Side-chain swaps in an antibody Fv against a bacillibactin transport regulator

The target is a bacillibactin transport regulator from Solibacillus, possibly a single domain of it. The site is built mostly from helices and their adjoining loops, and mixes acidic, basic and hydrophobic side chains.

Target sequence: MNGLRNAELVDKVVILVEKYSVHGYCLALVEEIIADEYPNYNMIFQQQVGMPVNEYITKVRLHKAEGLLEDTEMDFKEISKMIGMNGYFEFTQLFKRFHGVTPVDYRNQLHKQG

Starting Fv: VH: QVQLQESGPGLVKPSETLSLTCTVSGFSSDNNLIHWVRQAPGKGLEWLGVILGLGDTRYNTPFTSRLTISVDTSKNQFSLKLSSVTAADTAVYYCARSLTFVLEHWGQGTLVTVSS VL: EIVLTQSPDFQSVTPKEKVTITCRASQSVFRRLHWYQQKPDQSPKLLIKHVSELESGIPSRFSGSGSGTDFTLTINSLEAEDAATYYCQQHRLFLITFGQGTKLEIK

Backbone model:
């Protein structure tokens, strides 16, 4: 029972995040839709996924940024806007935290491979 | 850790536009929503609106024709503009931060007086 | 628009007494009801979120209860520093409203 219910919760949150991650309201939307049925949704999500929902949203956004860095010559201010972040300075810091390198270094490494 | 600071002119003439800035620091996440709330002298709290993302806002119904909330991403600054002000708009104006519409962090507030 | 009505508007209270403040919503807000404390010349401070969850650093004499449309903030064994104005707040559909406030003064 709890295992099926927990899996259902994770699926619902993942679907919402995959669809709405680039919008600033994404976390608030998850709460609006999910919290009435699953009051402890964030704790359960963290237990099942290994991170709270707000960090998962950031992970999905940064994954989209990887694609833009790989596939385009879009500058970092444009990339930060496309993935729903309000500050490119914050984008750079978060990207470095997740990848260990700055967006500049990440793109430079791709050009060396090319 | 999170800090919010309101700034702007303390005096605005009737019929002009009230303009305030909220400078925000200490965020470790990009899911932060910035709200504006005001409080007329001796009165209760009145929510004005929130910026939900780039260009996406929600405004309290009485203010939909006069209120604009925006962000300058290069300066990490949030702006409030309220047009056609009257004496009824005299208040302390706060910016506040939330993740899910619970207002966890508040600025110290700035008094704006509307007077000729 | 969801209206929050607090009761009482004002109460003069004695230290060590139990104080109860109510908040009634015009429509169900489920558990999206939060409480703030505002002392004179200060910004509001979050006390309780989601009806009953105490914010970090808030004394355990504060508690919250209720659901749907009827909510209560309780202060067990009031202290002088608790003299303040208290507001309830709800959110639905990305819109916020506040109650009108309840002012507590020490006798």
């Amino acid at each position: 029972m709890n295992g099926l219910r927990n899996a259902e919760l994770v699926d619902k949150v993942v679907i919402l995040v995959e669809k709405y991650s680039v919008h600033g309201y994404c976390l608030a939307l998850v709460e609006e839709i999910i919290a009435d049925e699953y009051p402890n949704y964030n704790m359960i999500f963290q237990q099942q996924v290994g991170m709270p929902v707000n960090e998962y949203i950031t992970k999905v956004r940064l994954h989209k940024a990887e694609g833009l860095l790989e596939d385009t010559e879009m500058d970092f201010k444009e990339i930060s806007k496309m993935i729903g972040m309000n500050g490119y300075f914050e984008f750079t810091q978060l990207f470095k935290r997740f990848h260990g390198v700055t967006p500049v270094d990440y793109r430079n490494q791709l050009h060396k491979q090319g | 850790q999170v800090q919010l600071q309101e700034s702007g002119p303390g005096l605005v003439k009737p019929s002009e536009t009230l303009s305030l800035t909220c400078t925000v620091s200490g965020f470790s996440s990009d899911n932060n929503l910035i709200h504006w709330v005001r409080q007329a002298p001796g009165k209760g709290l009145e929510w004005l609106g929130v910026i939900l993302g780039l260009g996406d806002t929600r405004y309290n119904t009485p203010f939909t024709s006069r209120l604009t909330i925006s962000v300058d991403t290069s300066k990490n600054q949030f702006s409030l503009k309220l047009s056609s002000v009257t004496a009824a708009d005299t208040a302390v104006y706060y910016c506040a931060r939330s993740l899910t519409f619970v207002l966890e962090h508040w600025g110290q507030g700035t008094l704006v007086t509307v007077s000729s | 628009e969801i209206v929050l009505t607090q009761s009482p508007d004002f109460q003069s209270v004695t230290p060590k007494e139990k104080v109860t403040i109510t908040c009634r919503a015009s429509q169900s807000v489920f558990r999206r009801l939060h409480w703030y404390q505002q002392k004179p010349d200060q910004s509001p401070k979050l006390l309780i979120k989601h009806v009953s969850e105490l914010e970090s650093g808030i004394p355990s004499r504060f508690s919250g209860s209720g659901s749907g449309t009827d909510f209560t903030l309780t202060i067990n064994s009031l202290e002088a520093e608790d003299a303040a104005t208290y507001y309830c707040q709800q959110h639905r559909l990305f819109l916020i409203t506040f109650g009108q406030g309840t002012k507590l003064e020490i006798k």

All structures and effects here are computed predictions, and none has been checked by experiment. Numbering is sequential along each chain. Binder residues carry VH or VL, and numbered residues without a chain label belong to the target. Each variant is compared with the parent sequence, the best design at that point.

The VL Leu93Glu form of the binder is predicted to grip the target far less tightly. The leucine, in CDR-L3, hydrogen-bonds through its backbone to target Glu32, whereas the variant cannot be placed reliably. A new carboxylate beside Glu32 plausibly repels it, though there is no trustworthy pose to confirm this.

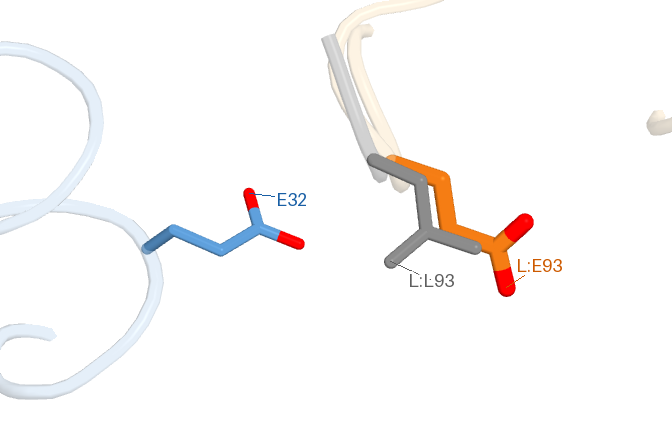
VL Leu93Glu is laid onto the parent's pose near target Glu32, with the old side chain gray, the new one orange and the target residue blue. Dashes in these pictures mark polar contacts in a single prediction; the discussion ignores those that don't recur across predictions.

Should VH Leu54Val be adopted, the target is expected to be held more tightly. In CDR-H2, the leucine rests against target Lys81, while valine lies against Asn86, and VH Asn31 picks up packing on Leu27. The shorter, beta-branched side chain may let the loop sit more comfortably. This variant becomes the parent sequence.

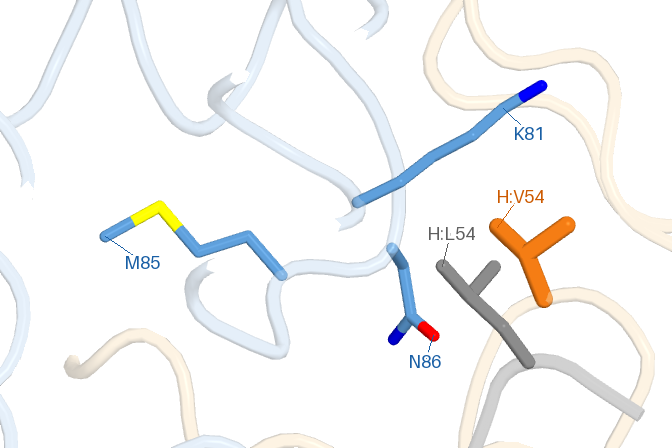
VH Leu54Val is shown with target Lys81, Met85 and Asn86.

Modeling suggests that VL Arg32Tyr, versus the parent sequence, greatly loosens binding. This CDR-L1 arginine forms salt bridges with target Glu32 and Asp36 and hydrogen-bonds to the Glu32 backbone. With tyrosine, no dependable binding arrangement emerges, probably because a neutral ring cannot replace the positive charge on this acidic patch.

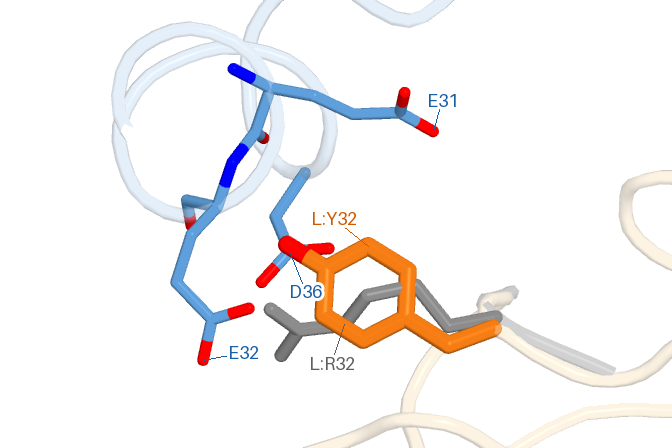
VL Arg32Tyr is overlaid on the parent's pose beside target Glu31, Glu32 and Asp36.

According to the structural model, VH Ser29Leu decreases binding. The serine, in CDR-H1, only grazes target Asn54, Thr58 and Glu90, while leucine packs against Asn86 and makes a backbone hydrogen bond to it. Further hydrogen bonds appear elsewhere, but VH Asn31 loses its packing on Leu27. The extra bulk may push the loop into a poorer seating despite the added contacts.

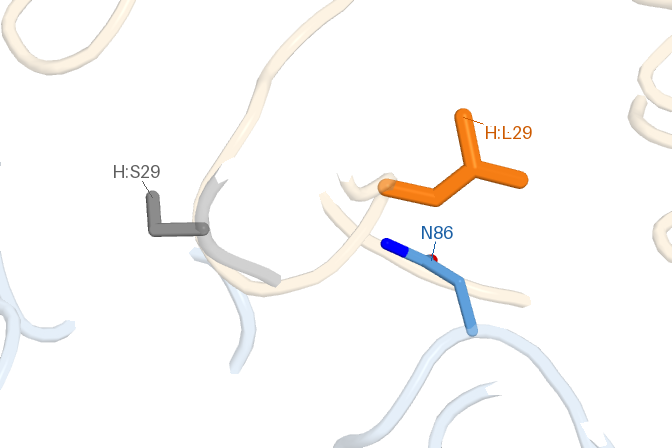
VH Ser29Leu is shown near target Asn86, with the old binder laid onto the new pose.

For VH Leu99Gln, the prediction is a probable impairment. Both side chains pack against target Leu27 from CDR-H3, so the contacts alone do not explain it. A polar amide is presumably a poorer partner for that hydrocarbon surface.

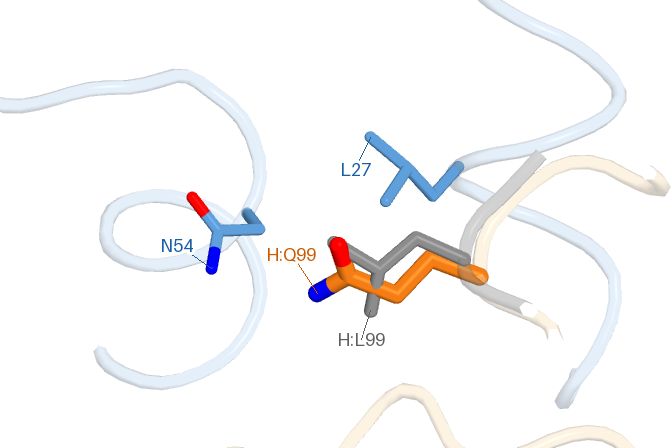
VH Leu99Gln is shown with target Leu27 and Asn54.

The VL Arg92Leu form is computed to grip the target more tightly. The arginine just brushes target Glu32 and the leucine makes no persistent contact, so direct interactions do not account for the gain. An effect on the shape of CDR-L3 is possible. The swap is carried forward.

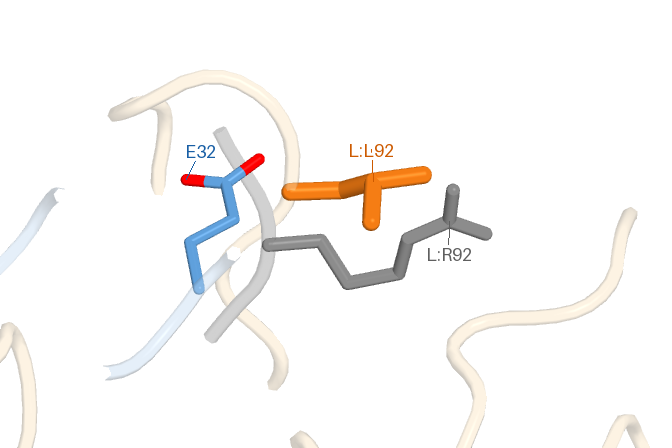
VL Arg92Leu is shown with target Glu32.

Should VH Val54Leu be adopted, restoring the starting residue, the predicted hold on the target becomes much weaker. Here both valine and leucine lie against target Lys81. The variant even adds a main-chain hydrogen bond between VH Leu52 and Tyr25, and packing of VH Thr73 on Lys81. These contacts leave the loss unexplained, but valine is now preferred in two backgrounds.

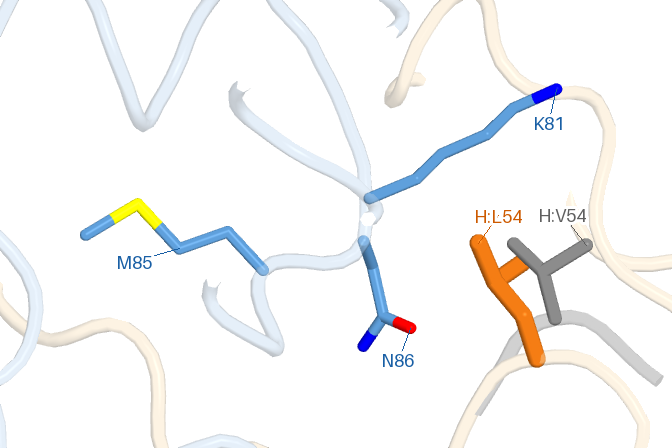
VH Val54Leu is shown with target Lys81, Met85 and Asn86.

The modeled complex suggests that VL Phe94Met loosens binding. Methionine reaches the same target residues as phenylalanine, namely Tyr25, Ala28 and Leu29, but backbone hydrogen bonds from VH Asp30 to Arg61 and from VH Asn32 to Asn86 disappear. A rigid ring may steady the whole Fv better than a flexible chain does.

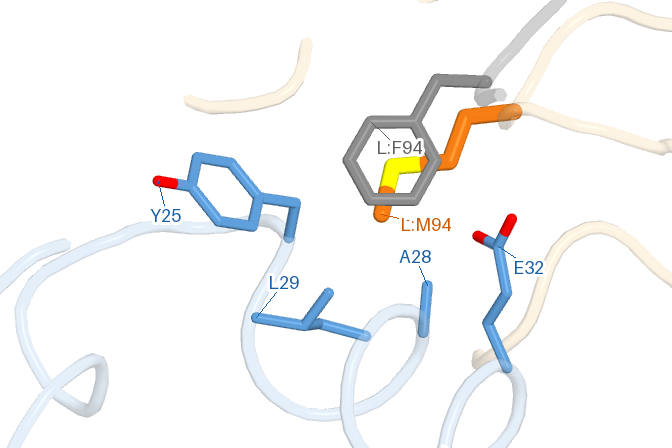
VL Phe94Met is shown with target Tyr25, Ala28, Leu29 and Glu32.

According to the structural model, VH Asp30Ser increases binding. The aspartate forms a salt bridge with target Arg61, hydrogen-bonds to Thr58 and also touches Met85 and Leu94. Serine gives up the charge pair yet hydrogen-bonds to both Thr58 and Arg61, and packs against Arg61 and Met85. Meanwhile VH Phe27 gains packing on Gln93 and Leu94 and VH Ser29 bonds to Asn54, although VH Val54 leaves Lys81 and VH Thr73 leaves Asn86. The smaller residue seems to let CDR-H1 settle better as a whole, and it joins the parent sequence.

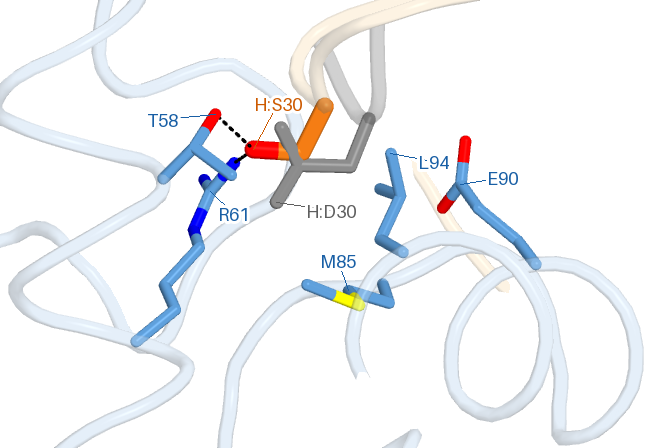
VH Asp30Ser is shown with target Thr58, Arg61, Met85, Glu90 and Leu94.

VL Arg31Tyr comes out of the modeling as a probable large impairment. The arginine has no lasting target contact, and tyrosine only skims Asp36. Across the interface, CDR-H1 gains some hydrogen bonds but loses the packing of VH Phe27 on Gln93 and Leu94 and of VH Ser30 on Arg61. The cost therefore looks indirect, perhaps a shift in how the Fv sits.

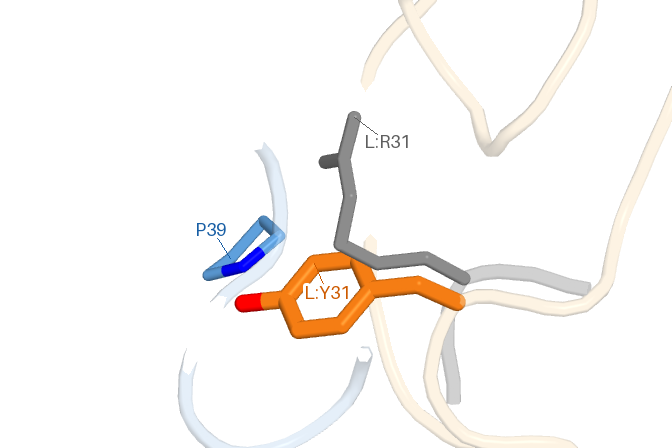
VL Arg31Tyr is shown with target Pro39.

The VH Ser30Asn form is predicted to grip far less tightly. Asparagine touches target Thr58, Arg61, Met85 and Leu94 but makes none of serine's hydrogen bonds, and VH Phe27 comes away from Glu90, Gln93 and Leu94. Like the similarly sized aspartate, it may take up room near Leu94 that the ring would otherwise use, now with no salt bridge in return.

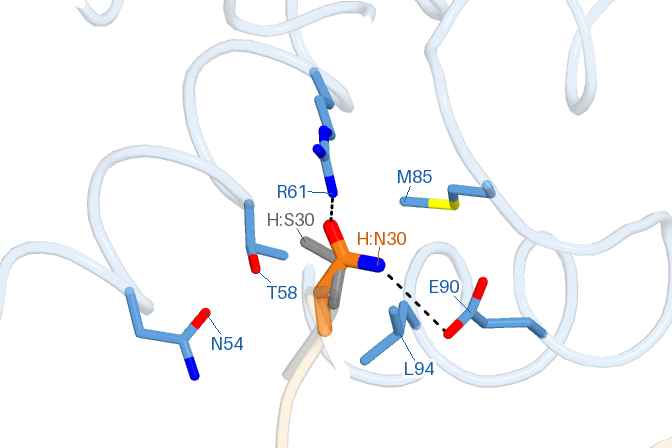
VH Ser30Asn is shown with target Asn54, Thr58, Arg61, Met85, Glu90 and Leu94.

Should VH Ser30Gly be adopted, the target is expected to be held more weakly. Glycine lacks serine's bonds to target Thr58 and Arg61 and makes only glancing contact with Thr58, Glu90 and Leu94. VH Phe27 again loses its packing, despite new hydrogen bonds nearby. Smallness alone is apparently insufficient: the hydroxyl seems to matter, and glycine may also make the loop too mobile.

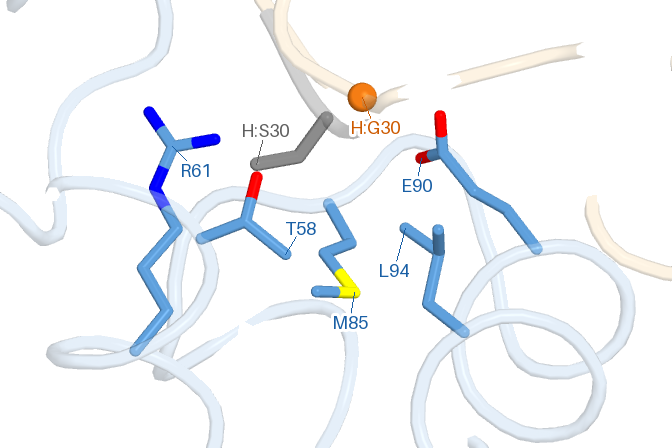
VH Ser30Gly is shown with target Thr58, Arg61, Met85, Glu90 and Leu94.

The modeled complex suggests that VH Leu99Ile sharply loosens binding. In this parent the leucine lies against target Asn54, whereas isoleucine lies against Leu27. VH Asn31 loses its bond to the Leu27 backbone, and VH Ser30 trades packing on Arg61 for a backbone hydrogen bond. Taken with the glutamine variant, this implies that leucine's shape matters as well as its hydrophobicity.

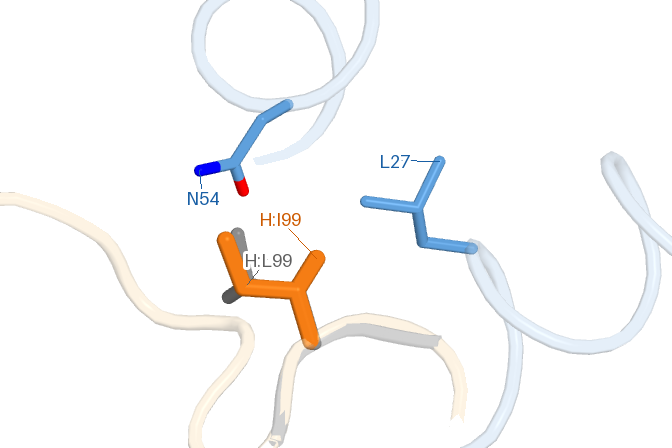
VH Leu99Ile is shown with target Leu27 and Asn54.

According to the structural model, VH Asn31Tyr greatly decreases binding. The asparagine hydrogen-bonds to target Asn54, Arg61 and the Leu27 backbone while packing against Leu27 and Ile57. Tyrosine keeps that packing and touches Arg61, but bonds instead to the backbones of His23 and Cys26, and VH Phe27 and VH Ser30 both lose packing. The ring is probably too large for a spot where a compact amide ties several target residues together.

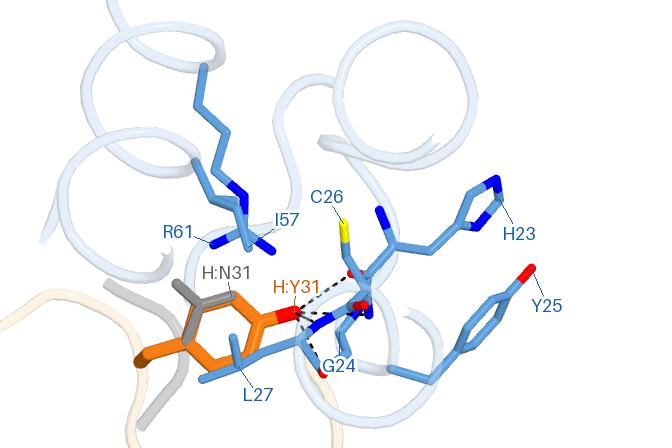
VH Asn31Tyr is shown with target His23 through Leu27, Ile57 and Arg61.

For VL Phe94Val, the prediction is a probable severe impairment. Phenylalanine covers target Tyr25, Ala28 and Leu29, while the valine variant finds no convincing pose. Valine is likely too short to span this patch, which fits the milder penalty for the longer methionine.

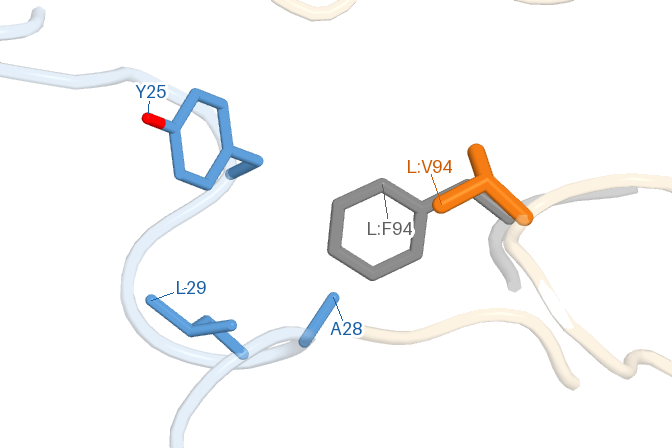
VL Phe94Val is overlaid on the parent's pose beside target Tyr25, Ala28 and Leu29.

The VL Phe30Arg form is predicted to grip the target about as tightly as the parent sequence. Packing against target Asp36 gives way to a salt bridge with it, while VH Leu99 loses Asn54 and VL Phe94 loses Leu29. The gain and losses may roughly cancel, and the parent keeps phenylalanine.

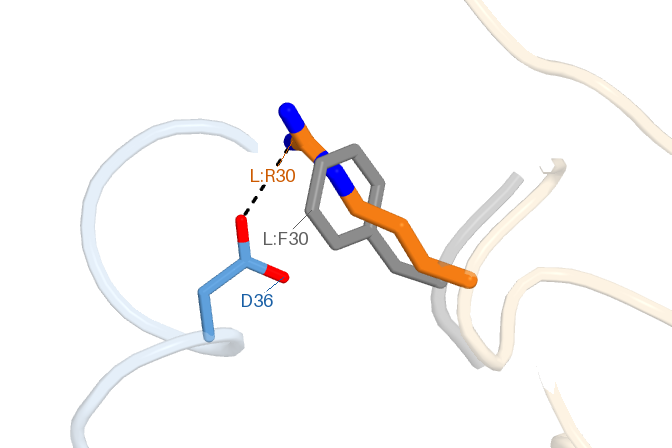
VL Phe30Arg is shown with target Asp36.

Should VH Asn32Ile be adopted, the computed hold on the target becomes far weaker. The asparagine hydrogen-bonds to target Glu90 and, through its backbone, to Asn86, but isoleucine scarcely reaches either. VH Phe27, VH Ser29 and VH Ser30 also lose contacts, suggesting that this polar anchor supports the rest of CDR-H1.

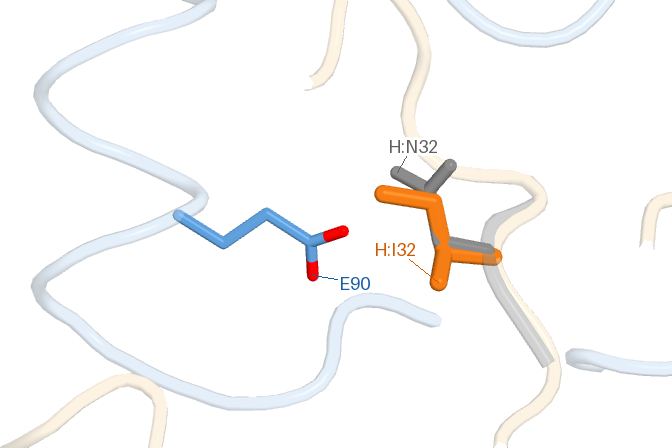
VH Asn32Ile is shown with target Glu90.

The best design of the series carries VH Asp30Ser/Leu54Val and VL Arg92Leu. It is predicted to bind far better than the starting Fv, and its interface is modeled with confidence.

Final Fv: VH: QVQLQESGPGLVKPSETLSLTCTVSGFSSSNNLIHWVRQAPGKGLEWLGVILGVGDTRYNTPFTSRLTISVDTSKNQFSLKLSSVTAADTAVYYCARSLTFVLEHWGQGTLVTVSS VL: EIVLTQSPDFQSVTPKEKVTITCRASQSVFRRLHWYQQKPDQSPKLLIKHVSELESGIPSRFSGSGSGTDFTLTINSLEAEDAATYYCQQHLLFLITFGQGTKLEIK

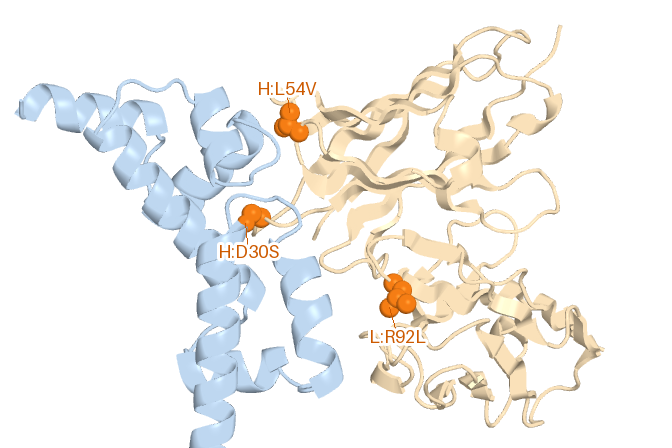
The whole final complex is shown with the target pale blue, the binder pale orange and the side chains that differ from the start as orange spheres.

The predictions favor a CDR-H1 with compact hydrogen-bonding side chains: VH Ser30 against target Thr58 and Arg61, VH Asn31 among Leu27, Asn54 and Arg61, and VH Asn32 on Asn86 and Glu90. Alongside them, a small VH Ser29 bonds to Asn54, and VH Phe27 lies across Phe89, Glu90, Gln93 and Leu94. The acidic patch at Glu32 and Asp36 favors the positive charge of VL Arg32, while VH Thr100 and VL His50, neither varied here, hydrogen-bond to Glu31. For packing, the preferred residues are an aromatic VL Phe94 over Tyr25, Ala28 and Leu29, VH Leu99 near Leu27 and Asn54, and the short VH Val54 by Asn86.

Among positions with little direct contact, the models prefer VL Leu92 and VL Arg31 for reasons that remain unclear, and VL position 30, facing Asp36, accepts phenylalanine or arginine. They argue against an acidic residue beside target Glu32, added bulk or lost hydrogen-bonding groups at VH positions 29 to 32, and treating hydrophobic side chains as interchangeable.